Minibinder variants against a dinitrogenase iron-molybdenum cofactor biosynthesis domain protein

The binder covers a surface made almost entirely of loops, where aromatic and aliphatic side chains lie among charged ones. This surface belongs to the target, a bacterial dinitrogenase iron-molybdenum cofactor biosynthesis domain-containing protein. The binder is a 94-residue helical minibinder that meets it mainly through helices 2 and 3.

Target sequence: MPATLLIPLYRDEVAPRFDLAGEVLLVTLDAEGTETERSSVVLAHASSEDICRMALEEKVRTVICSGIDEEFWQYLRWKRIEVIDNVIGPVEEALRRHAAGMLRSGDILFHREGA

Starting binder sequence: MSKEEREVMEMIEEVKSAEVEEGGELLYSFVLELYKRNLLSPKEIKYGAIIVFYVAMGLEIDEKDVKMLRKVSGGKNPLAEAVIELARDLEKRR

Predicted starting complex, target first:
């Protein structure tokens, strides 16, 4: 089944706060999970309400984000949109892990080194 | 001073000496580097990244995030305090 993902952006990373993202990435996947299309939307004002409205209008299946207030988390889930929250790191790594079925809420996508 | 300590101090000075706009980007990179070097915990980077993101976006720091960073640090991580201090310095210079 085709599916659309929504990811609030900060540069090439998942935005640290859902409500403060000035740009949103929409990624369309085909039935095999392969990316077929992507687009970014610059928001005139950062707004959780506008992002949630966009998720509904674009029939988003999954939101991948970092920090999100409980009220919007519950709203998206009430609308049957999956929310993978508290993800920190590059969008491309988040997409790679999601395609492999390995992305989970709370994932930090940077590797730690020994000190 | 160890090599790591010297490198961290150099990054702090780089942030302090940068122009305000570049300082936000450098501070965000500094927070990520501290995590990669195992100098911030997973809980600390969550709040640290948010704090510096506010500054990078030209917004006021939310004191709730500072309180949470201090809580998860348990008062045991001077680098978490350094992140807070650098963020406040950049906020004031705007």
């Amino acid at each position: 089944m085709p599916a659309t993902l929504l990811i609030p952006l900060y540069r090439d990373e998942v935005a640290p706060r859902f409500d403060l993202a000035g740009e949103v990435l929409l990624v369309t996947l085909d039935a095999e999970g392969t990316e077929t299309e992507r687009s970014s939307v610059v928001l005139a004002h950062a707004s959780s309400e506008d992002i949630c409205r966009m998720a509904l209008e674009e029939k988003v299946r999954t939101v991948i984000c970092s920090g999100i207030d409980e009220e919007f988390w519950q709203y998206l889930r009430w609308k049957r949109i999956e929310v993978i929250d508290n993800v920190i790191g590059p969008v491309e790594e988040a997409l790679r892990r999601h395609a492999a079925g390995m992305l989970r809420s709370g994932d930090i996508l940077f590797h730690r080194e020994g000190a | 001073m160890s090599k790591e300590e010297r490198e961290v101090m150099e990054m702090i000075e780089e942030v302090k000496s940068a122009e305000v706009e570049e300082g936000g980007e450098l501070l965000y990179s500094f927070v990520l580097e501290l995590y990669k070097r195992n100098l911030l915990s997973p809980k600390e980077i969550k709040y640290g990244a948010i704090i510096v993101f506010y500054v990078a976006m030209g917004l006021e720091i939310d004191e709730k995030d500072v309180k949470m960073l201090r809580k998860v640090s348990g008062g045991k991580n001077p680098l978490a305090e350094a992140v807070i201090e650098l963020a406040r310095d950049l906020e004031k210079r705007r």

All structures and effects here are computed rather than measured, with each effect resting on a prediction model's assessment of the interface. Each design is made from the running best, initially the starting binder, and compared with it.

Design 1. Replacing R with N at position 37, in binder helix 2, leaves predicted affinity about the same. Both side chains only graze target E113. The arginine's charge appears to contribute little here, despite the nearby acid, and the replacement is not kept.

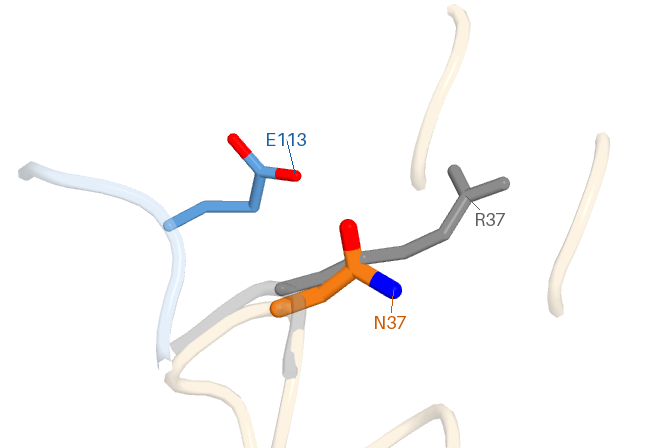
R to N at position 37 beside target E113, with the old side chain in gray, the new one in orange and the target in blue. The close-ups each come from a single predicted structure, whose polar contacts are dashed; a bond that most other predictions lack is treated as absent in the text.

Design 2. With Y to Q at position 35 and R to K at position 37, both in helix 2, predicted affinity falls sharply. Binder Y35 lies against target I108, F110 and R112, and its backbone hydrogen-bonds to R112, while binder R37 hardly reaches the target. The model cannot place the variant reliably, so its new contacts are unknown. Loss of the aromatic ring is the likelier cause, although the pair does not isolate it. Neither replacement is kept.

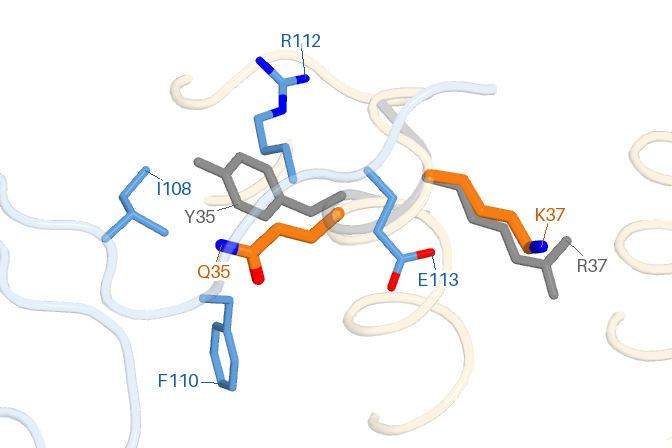
Y to Q at position 35 and R to K at position 37, laid onto the earlier pose near target I108, F110, R112 and E113.

Design 3. The combination of L to D at position 40 and Y to E at position 54 is expected to be a much weaker binder. Binder L40, in the loop after helix 2, hydrogen-bonds to target R112 through its backbone. Binder Y54, in helix 3, rests on target R17 and L20. Acids might seem suited to these arginines, but the variant has no dependable pose to show what either does. The starting binder remains the running best.

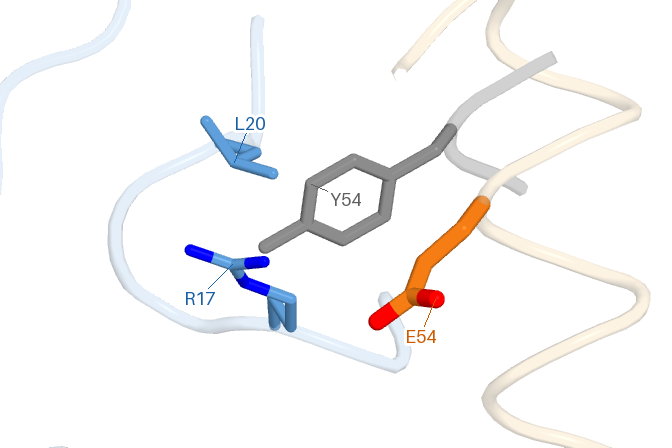
Y to E at position 54, with target R17 and L20.

Design 4. Y to E at position 35, made alone, lowers predicted affinity. Glutamate could in principle pair with target R112, but it lacks the broad ring that also covers target I108 and F110. Lost nonpolar contact is a reasonable inference, though the variant's placement is too uncertain to confirm it. The tyrosine stays.

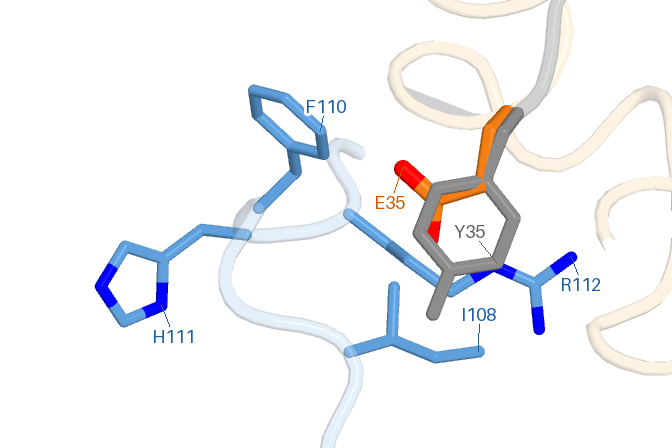
Y to E at position 35, laid onto the earlier pose beside target I108, F110, H111 and R112.

Design 5. After M to R at position 57, in helix 3, predicted affinity is essentially unchanged. The methionine touches target Y10, whereas the arginine hydrogen-bonds to the backbone of target L20. Nearby, binder A49 gains contact with target P16, and binder F53 with target A15. The gains may simply offset the loss, and the replacement is not carried forward.

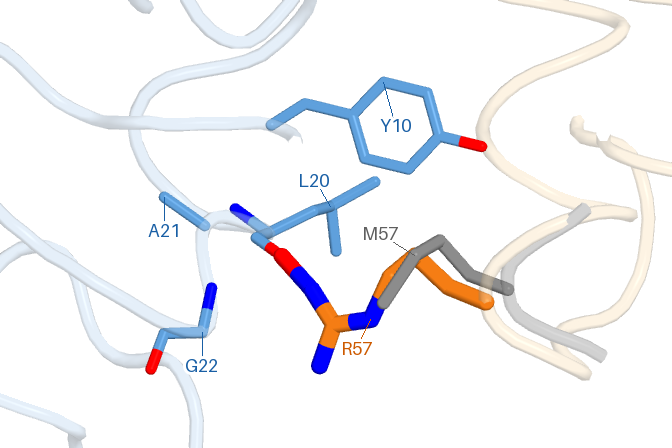
M to R at position 57, with target Y10, L20, A21 and G22.

Design 6. With A to L at position 49, in helix 3, predicted affinity rises greatly. Alanine scarcely reaches target P16, while leucine sits against its ring. Binder I50 also gains contact with that proline, binder F53 reaches target A15, and binder K46 forms a hydrogen bond to target N86. The larger nonpolar side chain probably fills spare room and helps seat the helix. This design becomes the running best.

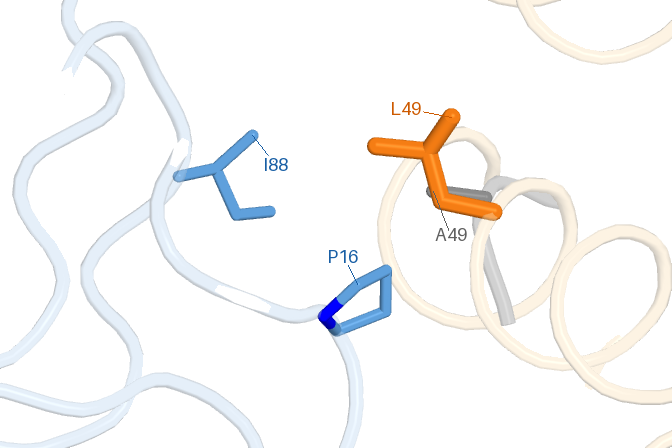
A to L at position 49, with target P16 and I88.

Design 7. S to D at position 29, in helix 2, increases predicted affinity. Serine has no consistent partner on the target, but aspartate forms a salt bridge with target R11. Binder Y28 also comes against that arginine, while binder P42 loses contact with target I108. The likely benefit is a charge pair made from a previously unused position. The running best now carries D29 and L49.

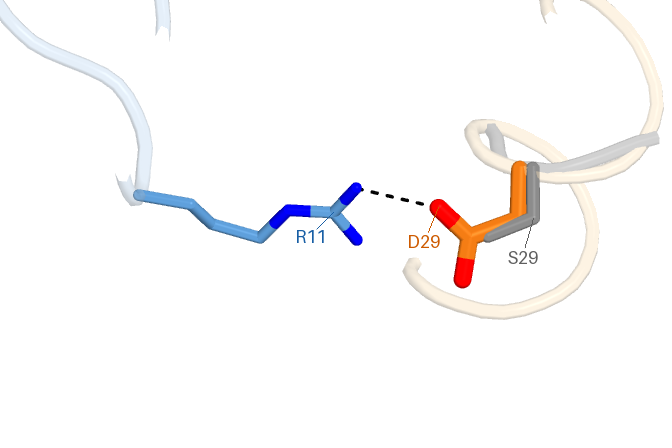
S to D at position 29, with target R11.

Design 8. For E to W at position 25, in helix 2, predicted affinity is lower. Like the glutamate, the tryptophan only brushes target Y10 and R11, so its large ring adds little packing. Binder Y28 loses its contact with target R11, although a potentially repulsive approach of binder K64 to target R17 also disappears. Removing an acid near an arginine without burying the new ring may account for the result. The binder keeps E25.

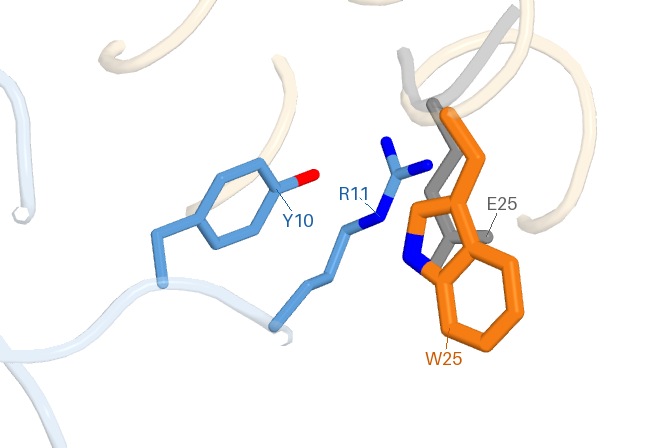
E to W at position 25, with target Y10 and R11.

Design 9. N to Y at position 38, in the loop after helix 2, makes little difference to predicted affinity. Asparagine touches target R112 and hydrogen-bonds to it, whereas tyrosine gives up the bond and lies across target R112 and E113. Binder P42 regains target I108, but binder E33 comes close to the like charge of target E113. These changes seem to balance, and the running best stands.

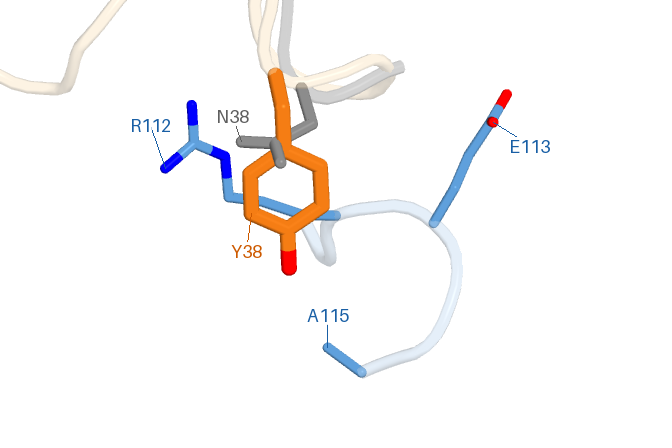
N to Y at position 38, with target R112, E113 and A115.

Design 10. The design with L to I at position 32 and I to L at position 45 is expected to be a stronger binder. In helix 2, I32 keeps the contact with target F110. In helix 3, L45 touches target I108 as well as the original partner, target I88. Binder P42 and K46 gain contacts with target I108 and I88 respectively, and binder D65 forms a salt bridge with target R17. Binder Y28 loses its contact with target R11 and its hydrogen bond to target E13. Both replacements alter branching without altering size, which suggests a better fit of shapes, but neither can be credited alone. Both join the running best.

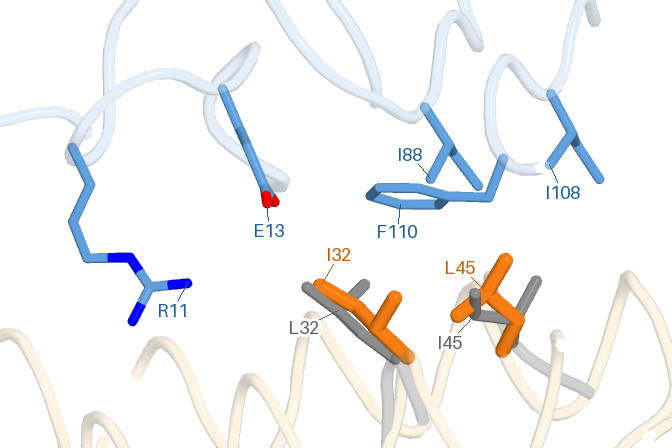
L to I at position 32 and I to L at position 45, with target R11, E13, I88, I108 and F110.

Design 11. With Y to E at position 54, this time alone, predicted affinity holds about level. The tyrosine here hydrogen-bonds to target R17 and touches target L20. Glutamate trades both for a salt bridge with that arginine, and binder L49 loses contact with target P16. This tolerance casts suspicion on position 40 in design 3, although the rest of the binder has changed since then. Y54 is retained.

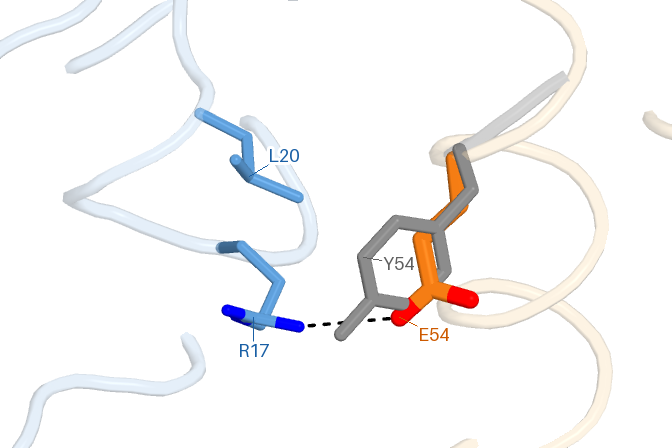
Y to E at position 54, beside target R17 and L20.

Design 12. L to E at position 59, in the loop after helix 3, gives a design about as likely to bind, by the model. Glutamate still leans on target L20, presumably through the nonpolar part of its side chain. The salt bridge between binder D65 and target R17 is lost at no clear cost, which suggests it is dispensable. The running best keeps L59.

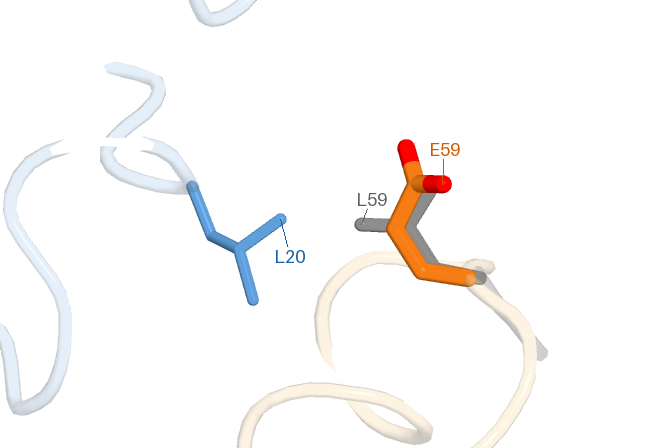
L to E at position 59, with target L20.

Design 13. On replacing Y with L at position 28, in helix 2, predicted affinity decreases steeply. Tyrosine spans target Y10 and P16, but leucine reaches only Y10. Losses extend across the interface: binder K46 leaves target I88, binder A56 leaves target Y10, and binder D65 no longer pairs with target R17. The long, flat ring may brace the binder in a way that leucine cannot, so the replacement is dropped.

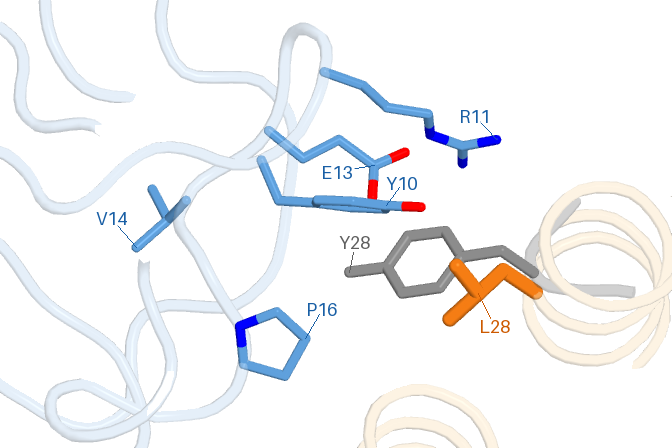
Y to L at position 28, with target Y10, R11, E13, V14 and P16.

Design 14. Y to E at position 35, now made in the current running best, again lowers predicted affinity. This time the contacts can be read: glutamate touches target F110 and R112 and forms a salt bridge with the latter, but misses target I108. Binder K46 loses target I88, and binder E33 nears the like-charged target E113, while binder Y28 recovers its contacts with target R11 and E13. The new charge pair apparently cannot make up for the ring's nonpolar coverage, consistent with designs 2 and 4. The binder keeps Y35.

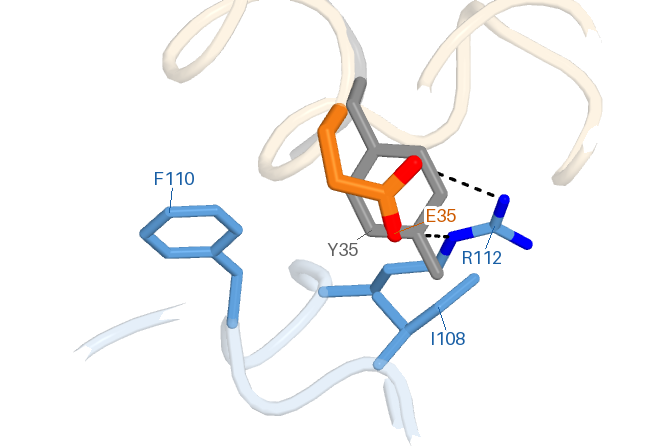
Y to E at position 35, with target I108, F110 and R112.

Design 15. F to I at position 53, in helix 3, makes the design less likely to bind, by the model. Phenylalanine nestles among target Y10, A15, P16, R17, L20 and A21, of which isoleucine retains only Y10, P16 and L20. Binder L59 also loses target L20, though binder Y28 regains its hydrogen bond to target E13. The smaller, branched side chain seems to underfill this site, and it is not adopted.

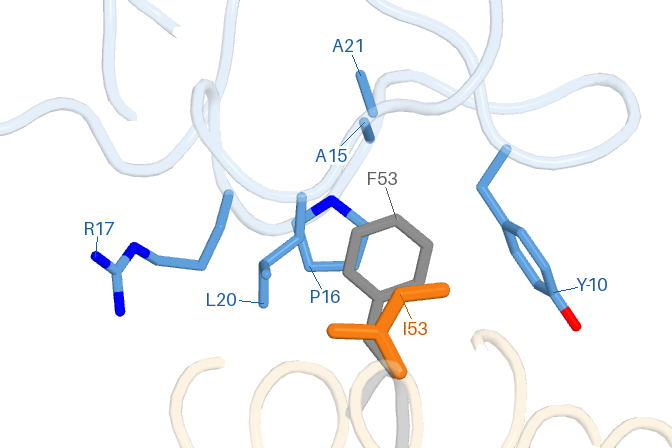
F to I at position 53, among target Y10, A15, P16, R17, L20 and A21.

Design 16. N to Y at position 38, repeated in the current running best, leaves predicted affinity much as it is. Asparagine here hydrogen-bonds to both target R112 and the backbone of target E113. Tyrosine makes neither bond but lies against both residues. As in design 9, packing appears to be a fair exchange for hydrogen bonding, and the binder keeps N38.

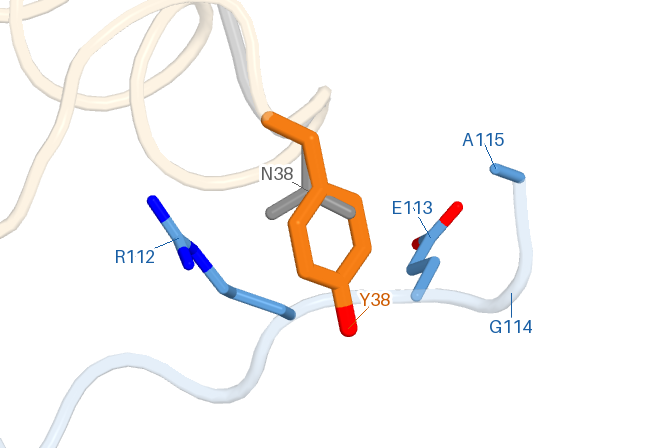
N to Y at position 38, with target R112, E113, G114 and A115.

The best of the series is design 10, whose predicted affinity is far higher than the starting binder's and whose interface is modelled with confidence. It carries S to D at position 29, L to I at position 32, I to L at position 45 and A to L at position 49.

Its sequence: MSKEEREVMEMIEEVKSAEVEEGGELLYDFVIELYKRNLLSPKELKYGLIIVFYVAMGLEIDEKDVKMLRKVSGGKNPLAEAVIELARDLEKRR

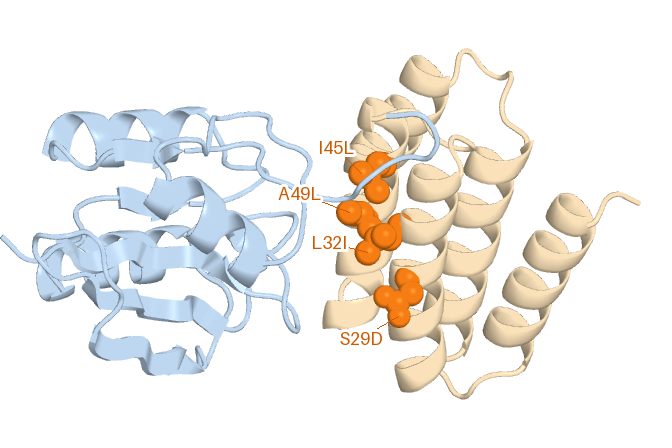
The whole final complex, with the target in pale blue, the binder in pale orange and side chains that differ from the start as orange spheres.

Against this target, the predictions favor aromatic side chains at three binder positions: Y28 across target Y10 and P16, Y35 across target I108, F110 and R112, and F53 in the site around target P16 and L20. They also favor leucine over alanine at position 49, against target P16, and an acid at position 29 to pair with target R11. The aliphatic binder residues I32 and L45 are favored as a pair, covering target F110, I88 and I108.

Binder positions 37, 38, 54, 57 and 59 tolerate the single replacements tried, with no clear predicted gain. The predictions argue against trading any of the three aromatic rings for the smaller side chains tried, even when a salt bridge results. They also disfavor tryptophan at position 25, where it finds little to rest on, and acids at positions 40 and 54 together.